An antibody against this HTH cro/C1-type domain-containing protein from bacteria had to cover a largely helical surface on which opposite charges lay close together. Burying such groups costs them their water, so each generally needs a polar partner, while the aliphatic stems of arginine, lysine and glutamate offer some nonpolar surface.

Target sequence: MGVKDAVTARFADICRQRKMKYNELAVRAGVTPSTVYSMMDPARRDVSITTIKILCDGLDMSLAEFFSGPEFGHLEQEIQ

Starting antibody Fv: VH: QVQLVQSGAEVKKPGASVKVSCKAFGYTLIHSRVHWVRQAPGQGLEWVGWIRLYSGKTNYAQKFQGRVTMTRDTSISTAYMELSRLRSDDTAVYYCAREDALILTFDIWGQGTMVTVSS VL: DIQMTQSPSSVSASVGDRVTIACRASESVFSSLNWYQQRPGKAPQLLIYAADDLESGVPSRFSGSGSGTDFTLTINSLQPEDFATYYCQQTFTKRWTFGGGTKLEIK

The two are predicted to dock like this:
Amino acid sequence: MGVKDAVTARFADICRQRKMKYNELAVRAGVTPSTVYSMMDPARRDVSITTIKILCDGLDMSLAEFFSGPEFGHLEQEIQ
Amino acid sequence: QVQLVQSGAEVKKPGASVKVSCKAFGYTLIHSRVHWVRQAPGQGLEWVGWIRLYSGKTNYAQKFQGRVTMTRDTSISTAYMELSRLRSDDTAVYYCAREDALILTFDIWGQGTMVTVSS
Amino acid sequence: DIQMTQSPSSVSASVGDRVTIACRASESVFSSLNWYQQRPGKAPQLLIYAADDLESGVPSRFSGSGSGTDFTLTINSLQPEDFATYYCQQTFTKRWTFGGGTKLEIK
Repeated sequence: MGVKDAVTARFADICRQRKMKYNELAVRAGVTPSTVYSMMDPARRDVSITTIKILCDGLDMSLAEFFSGPEFGHLEQEIQ
Repeated sequence: QVQLVQSGAEVKKPGASVKVSCKAFGYTLIHSRVHWVRQAPGQGLEWVGWIRLYSGKTNYAQKFQGRVTMTRDTSISTAYMELSRLRSDDTAVYYCAREDALILTFDIWGQGTMVTVSS
Repeated sequence: DIQMTQSPSSVSASVGDRVTIACRASESVFSSLNWYQQRPGKAPQLLIYAADDLESGVPSRFSGSGSGTDFTLTINSLQPEDFATYYCQQTFTKRWTFGGGTKLEIK
């Protein structure tokens, strides 16, 4: 699994457990819904650390807690 | 055997300050937010604020801005809440509570610290 | 800050009754709402998170419902240990707030 897929999986799992729709996450984070949907799009292979931080602010979650998820335990090297 | 243990009861005069401690046992508190919630006798729960232990960042309820200071000592896994310029309506039990950051709940509560403000 | 209003402030009921407790937010909190039980002299305990998810170990006679601004806690077949005070709490904003509480008393 690459890092972008792990990031989207982590956001999806947190939102699922909280019953938080992506529109709610957008409101919390102060961004448009299209920003959240674009980040979650599997065709998008990259995401900025700033975007991750903005969305974590919407989750009321630190980056440390976000990246402690099991999704990040089996990442492949990005440059082969 | 995860628990939060608070300092003992305090009696203070109006105008004084009180500092309550909350020590974590059975886990590492580094990434958690610790919240403070108070309850006046016969009254409801009132959120005071939180501190994020590893960074020391805080967020206080508007009512307590300027009177409350939350600090921590990560070397002993302890959070503190100090309330200044005490008045009689600050008489309450003060709880600390650990946040479950995944689902945004209070999953572990301290036993409470009674603070009595009287002349 | 979002204000949370609980109703009723107290309710009298008998063992075996069904009780509902309402919580209303001053603006939408989506499903970011928790319920706590507090017995006299004890710290509160989590019952329900995310409006309708039961915390581990909570009896199935407790249920939550609602979203947006209007939420309900329901206790089916009231038991003697259920006589306590119940609080809702929103976690949608950075400044979490509690409802005023509902005291459930034995009739």

Residues were numbered sequentially along each chain, not by an antibody convention, and binder residues carry the prefix VH or VL. Initially, CDR-H3 lay against target Gln17, Arg18 and Glu65, the VL loops faced target Lys19, Glu24 and Arg28, and both chains reached target Asp60. Each mutant was made from, and compared with, the best design so far, termed the working design. All structures and changes in binding came from computation rather than experiment.

## Mutant 1

VH Leu104→Phe/VL Thr91→Gln replaced a leucine that rested against target Arg18 and a threonine that made a backbone hydrogen bond to target Arg28. The mutant was predicted to bind much more weakly and was discarded. No reliable binding geometry emerged, so crowding by either larger side chain remained a conjecture.

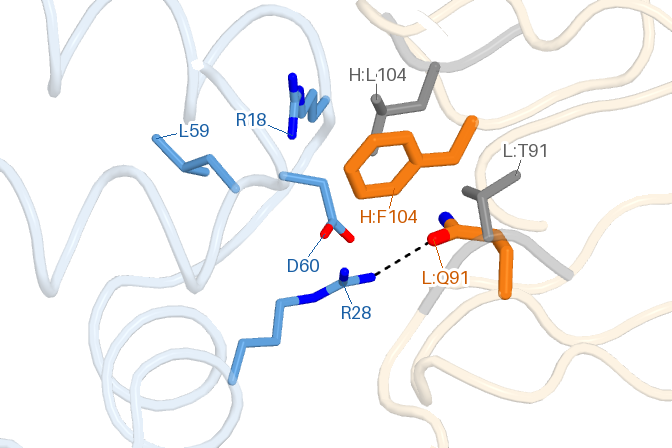
VH Leu104→Phe/VL Thr91→Gln, with old side chains in gray, new ones in orange, and target Arg18, Arg28, Leu59 and Asp60 in blue. Throughout, dashed lines are the polar contacts of just the one model drawn; the text follows the consensus of the predictions, so the two can differ.

## Mutant 2

VH Leu104→Ile/VL Lys94→Phe altered the same leucine and a CDR-L3 lysine that paired with target Asp60 and hydrogen-bonded to the backbone of target Asp57. These edits were expected to reduce affinity sharply and were dropped. The antibody could not be placed with confidence. Loss of the salt bridge or the branching of isoleucine may have been responsible.

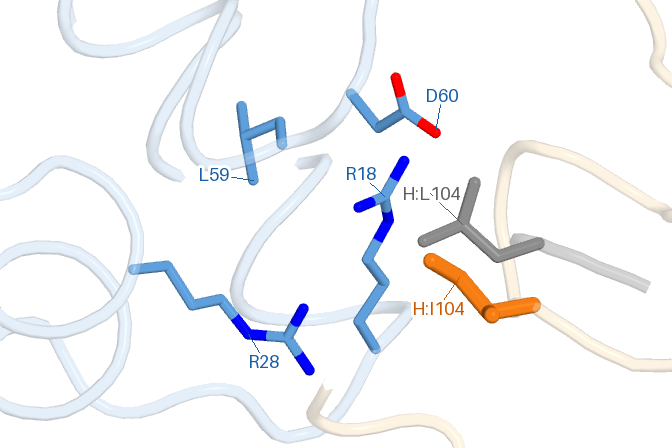
VH Leu104→Ile beside target Arg18, Arg28, Leu59 and Asp60.

## Mutant 3

In VH Ala101→Gln/VL Phe92→Glu, the alanine had touched target Glu65 and made a backbone hydrogen bond to target Arg18, while the phenylalanine had covered target Glu24 and Arg28. Predicted affinity was essentially unchanged, and the starting design stayed.

VH Gln101 kept the old contacts and reached target Met61 and the Ser62 backbone. VL Glu92 formed a salt bridge with target Arg28 but approached the like-charged Glu24. VH Arg52 paired with target Asp60, whereas VL Ser32 and Thr91 lost their hydrogen bonds to the target. Gains and losses plausibly cancelled.

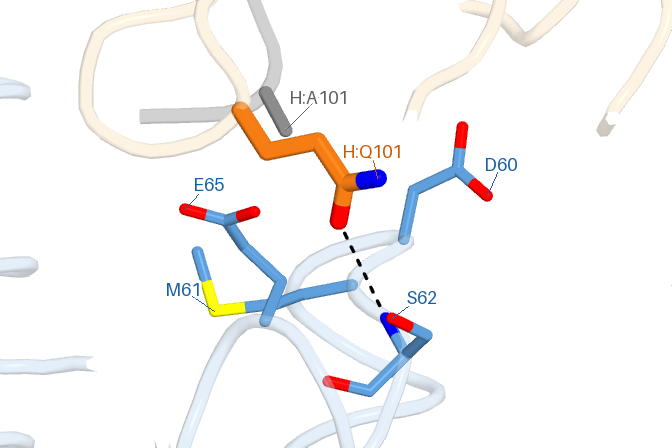
VH Ala101→Gln with target Asp60, Met61, Ser62 and Glu65.

## Mutant 4

VH Arg33→Lys/VH Leu104→Trp changed the CDR-H1 arginine salt-bridged to target Asp60 and the leucine against target Arg18. The pair was predicted to destabilize the complex severely and was rejected. No dependable structure resulted, but since lysine preserved the charge, the bulky indole seemed the likelier cause.

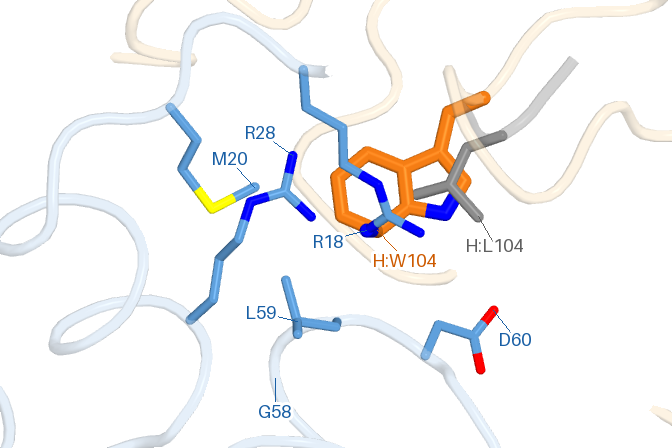
VH Leu104→Trp among target Arg18, Met20, Arg28 and Asp60.

## Mutant 5

VH Arg33→Lys/VH Leu104→Asn replaced the same partners of target Asp60 and Arg18. This mutant was predicted to bind more weakly and was not kept.

VH Lys33 retained the salt bridge and added a hydrogen bond to the backbone of target Asp60, while VH Asn104 hydrogen-bonded to target Arg18. VH Arg52 paired with target Glu65, and VL Ser32 released target Arg28. These contacts did not readily explain the decline. It was milder than in mutant 4, however, which ranked asparagine above tryptophan at VH 104.

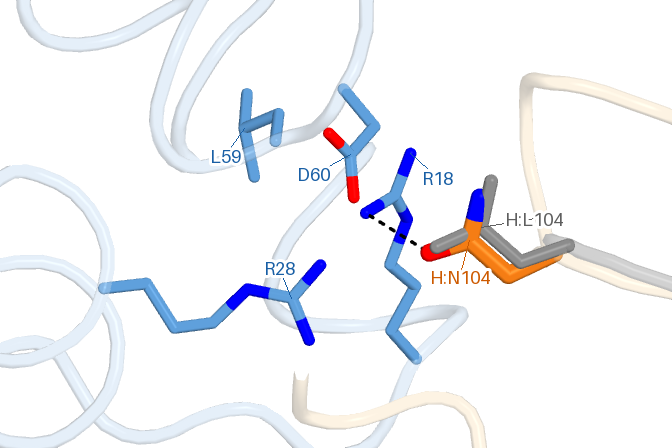
VH Leu104→Asn near target Arg18, Arg28, Leu59 and Asp60.

## Mutant 6

VH Arg52→Ser/VL Ala50→Asp replaced a CDR-H2 arginine that only grazed target Ser62 and a CDR-L2 alanine seated against target Arg18. Much weaker binding was predicted, and the working design was retained. Although aspartate might seem a natural partner for arginine, no credible arrangement was found. There may have been too little room for a carboxylate, or the lost arginine may have mattered electrostatically.

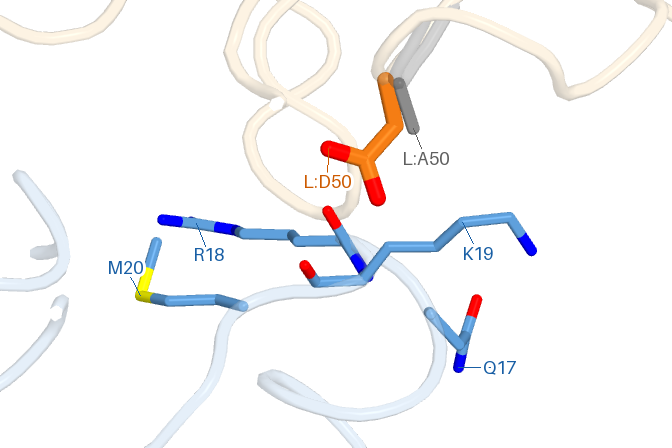
VL Ala50→Asp laid onto the earlier design's pose, with target Gln17, Arg18, Lys19 and Met20.

## Mutant 7

VH Ala101→Pro/VL Asp53→Ser changed the CDR-H3 alanine contacting target Arg18 and Glu65 and a CDR-L2 aspartate salt-bridged to target Lys19. The mutant was predicted to bind more tightly and became the working design.

VH Pro101 preserved both the backbone hydrogen bond and the packing, and VL Ser53 hydrogen-bonded to target Lys19. Proline may have stiffened the loop in a suitable shape. Serine may also have been cheaper to bury than aspartate, with VL Asp52 already balancing the lysine. Neither edit was tested alone.

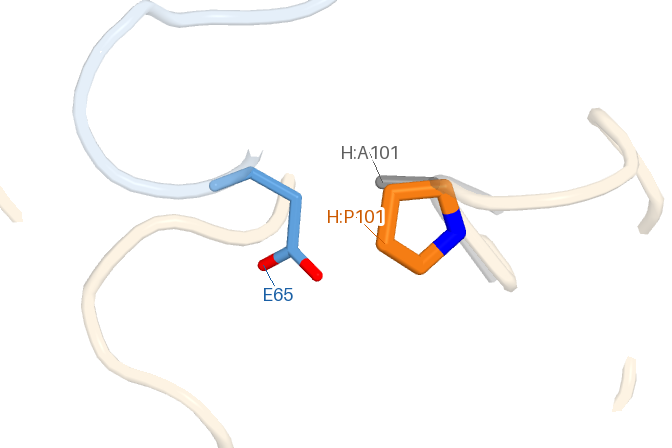
VH Ala101→Pro next to target Glu65.

## Mutant 8

VH Arg33→Tyr/VL Tyr49→Gln replaced the arginine paired with target Asp60 and a framework tyrosine in marginal contact with target Gln17. The combination was expected to reduce affinity greatly and was set aside. Its binding mode was uncertain, although removing the charge opposite the aspartate offered a reasonable explanation.

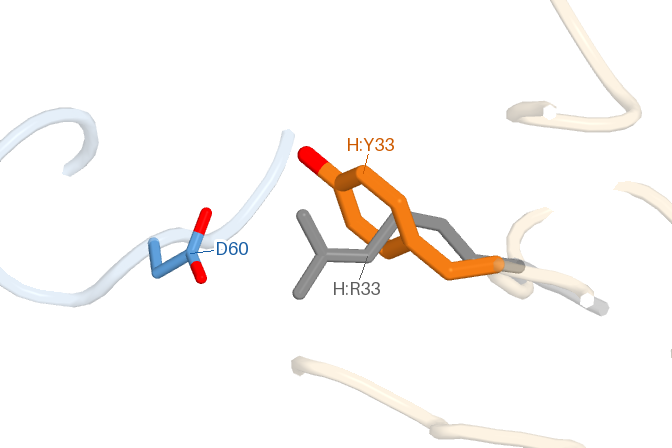
VH Arg33→Tyr superimposed on the earlier design's pose, with target Asp60.

## Mutant 9

VH Arg33→Glu/VL Phe30→Asn again changed the partner of target Asp60, along with a CDR-L1 phenylalanine lying on target Glu24 and Val27. The edits were predicted to destabilize the complex strongly and were not adopted. No trustworthy model was obtained, but turning a salt bridge into an encounter between carboxylates would probably cause repulsion.

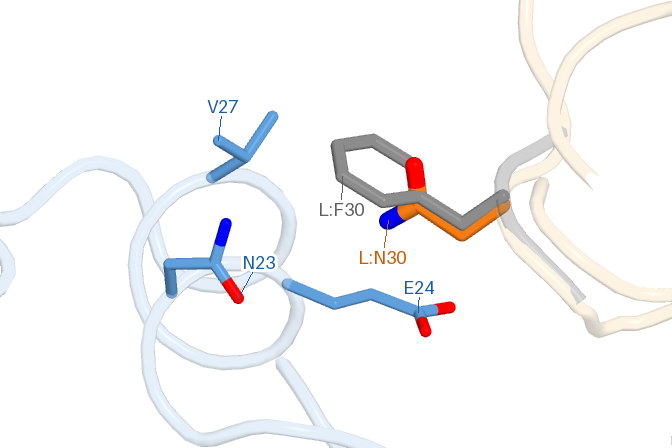
VL Phe30→Asn laid onto the earlier design's pose, with target Asn23, Glu24 and Val27.

## Mutant 10

VH Pro101→Ile/VL Phe92→Tyr replaced the proline contacting target Arg18 and Glu65 and the phenylalanine against target Arg28. This mutant was predicted to bind more weakly, so mutant 7 remained the working design.

VH Ile101 additionally touched target Met61, and VL Tyr92 added a backbone hydrogen bond to target Arg28. CDR-H2 gained contacts with target Ser62, Ala64 and Glu65, but VL Ser32, Thr91 and Lys94 lost hydrogen bonds. Those losses, or the removal of proline's restraint, may have outweighed the gains.

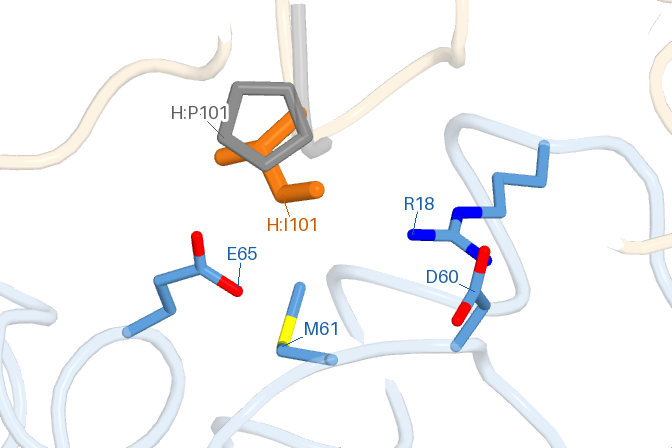
VH Pro101→Ile with target Arg18, Asp60, Met61 and Glu65.

## Mutant 11

VL Phe30→Ser/VL Phe92→Tyr altered the ring on target Glu24 and Val27 and the ring on target Arg28. Together the edits were expected to enhance affinity, and both entered the working design.

VL Ser30 hydrogen-bonded to target Glu24, while VL Tyr92 lay against target Arg28 and made a backbone hydrogen bond to it. VH Arg52 paired with target Glu65 and VH Leu102 reached target Ile14, although VH Glu99 neared the like-charged target Glu65 and VL Ser32 and Thr91 lost hydrogen bonds. A small hydroxyl may have suited target Glu24 better than a phenyl ring. The tyrosine had also appeared in mutant 10, leaving its own contribution unresolved.

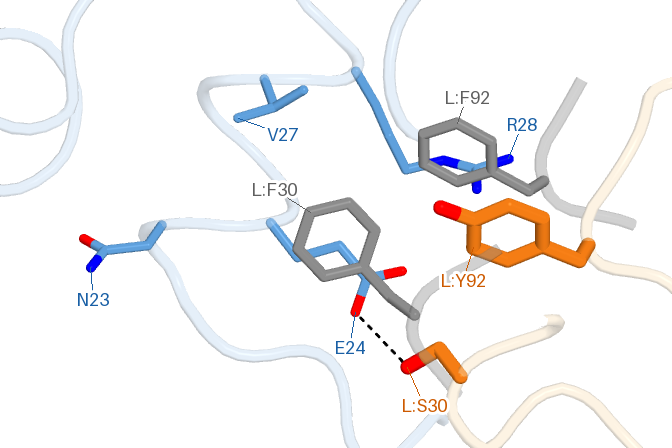
VL Phe30→Ser/VL Phe92→Tyr with target Asn23, Glu24, Val27 and Arg28.

## Mutant 12

VH His31→Arg/VH Leu104→Tyr replaced residues resting on target Ala64 and Arg18, respectively. The mutant was predicted to bind far more weakly and was discarded.

VH Arg31 added a hydrogen bond to target Ser68, and VH Tyr104 hydrogen-bonded to target Arg18 and the Leu59 backbone. VL Ala50 exchanged its contact with target Arg18 for a backbone bond to target Lys19, and VL Ser30 released target Glu24. The large ring may have disturbed the neighbouring VL loops, in keeping with the other mutants aromatic at VH 104.

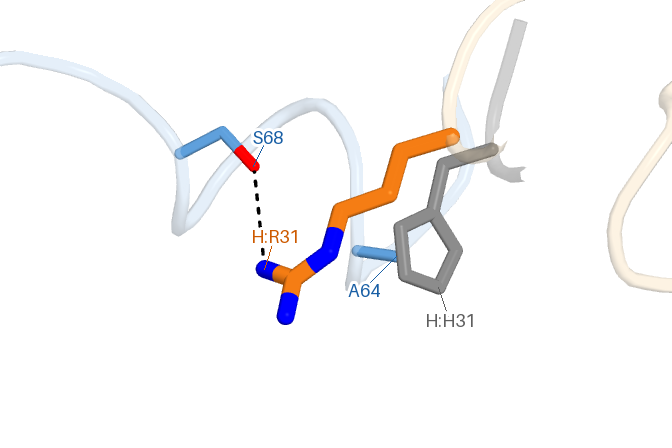
VH His31→Arg beside target Ala64 and Ser68.

## Mutant 13

VH Arg33→Asn/VH Arg52→Ser changed the arginines paired with target Asp60 and Glu65, respectively. Severe destabilization of the complex was predicted, and mutant 11 stayed in place. The antibody's position could not be established, plausibly because short, neutral side chains could not replace the charges facing this acidic patch.

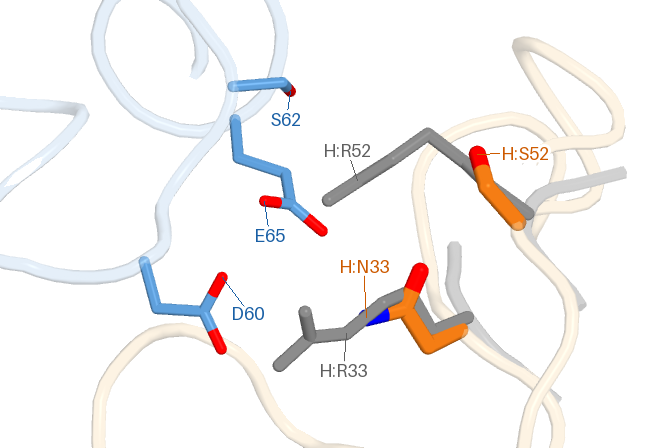
VH Arg33→Asn/VH Arg52→Ser superimposed on the earlier design's pose, with target Asp60, Ser62 and Glu65.

## Mutant 14

VH Arg33→Lys/VH Leu102→Val replaced the partner of target Asp60 and a leucine that touched target Ile14 and Gln17 and made a backbone hydrogen bond to target Arg18. The edits were predicted to stabilize the complex and were carried forward.

VH Lys33 kept the salt bridge, while VH Val102 kept only the backbone bond. VL Ala50 gained a backbone bond to target Lys19, whereas VL Ser30 and Tyr49 lost hydrogen bonds to target Glu24 and Gln17. The contacts alone did not explain the gain. Valine may have favored the bound loop conformation, but its effect was not isolated.

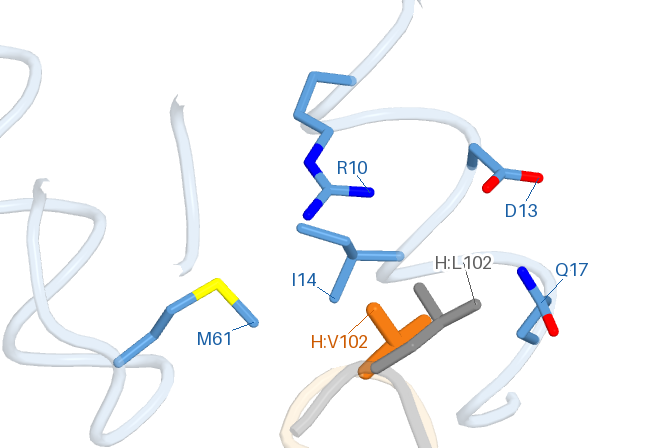
VH Leu102→Val with target Arg10, Asp13, Ile14, Gln17 and Met61.

## Mutant 15

VH Leu104→Asn/VL Val29→Ile changed the leucine against target Arg18 and a CDR-L1 valine with no persistent target contact. The mutant was predicted to bind about as tightly as the working design, which was kept. VH Asn104 hydrogen-bonded to target Arg18, perhaps offsetting the lost packing, and VL Ile29 made no lasting contact. The decline in mutant 5 may therefore have reflected its lysine edit or its different background.

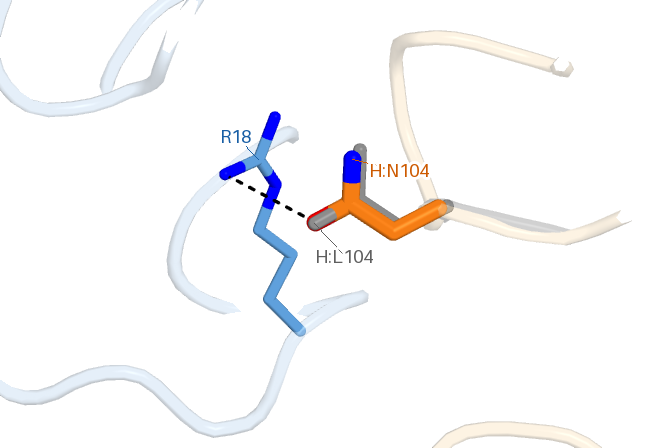
VH Leu104→Asn beside target Arg18.

## The resulting design and the site's preferences

Mutant 14 was the best design overall and was predicted to bind much more tightly than the starting antibody, with a confidently modelled interface. It carried VH Arg33→Lys/Ala101→Pro/Leu102→Val and VL Phe30→Ser/Asp53→Ser/Phe92→Tyr.

Final sequence: VH: QVQLVQSGAEVKKPGASVKVSCKAFGYTLIHSKVHWVRQAPGQGLEWVGWIRLYSGKTNYAQKFQGRVTMTRDTSISTAYMELSRLRSDDTAVYYCAREDPVILTFDIWGQGTMVTVSS VL: DIQMTQSPSSVSASVGDRVTIACRASESVSSSLNWYQQRPGKAPQLLIYAADSLESGVPSRFSGSGSGTDFTLTINSLQPEDFATYYCQQTYTKRWTFGGGTKLEIK

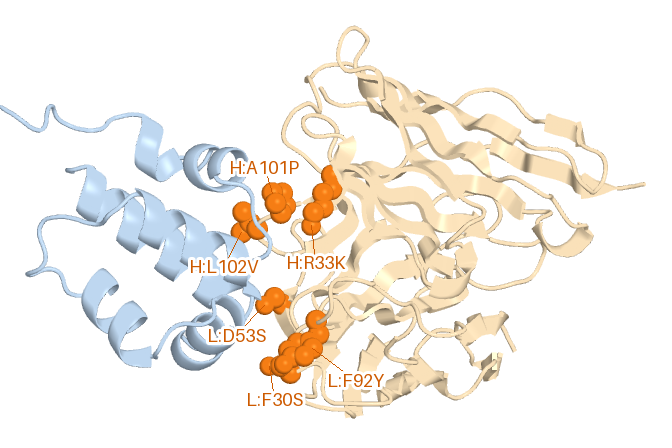
The final complex, with the target in pale blue, the binder in pale orange, and side chains that differ from the start as orange spheres.

The predictions favored an interface centred on target Arg18, held by backbone hydrogen bonds from compact VH Pro101 and Val102 and flanked by nonpolar VH Leu104 and VL Ala50. Around it they favored complementary charges: lysine or arginine at VH 33 for target Asp60, VH Arg52 for target Glu65, and VL Asp52, assisted by neutral VL Ser53, for target Lys19. An aromatic ring at VL 92 against target Arg28 and a small polar residue at VL 30 completed the preferred set.

The predictions argued against aromatic rings, and possibly isoleucine, at VH 104, where asparagine was tolerated in one background. They also disfavored mutants that removed the positive charge at VH 33, VH 52 or VL 94, or placed an acid at VL 50. Additional contacts did not reliably improve predicted affinity, and because every mutant combined edits, these preferences for single positions remained inferences.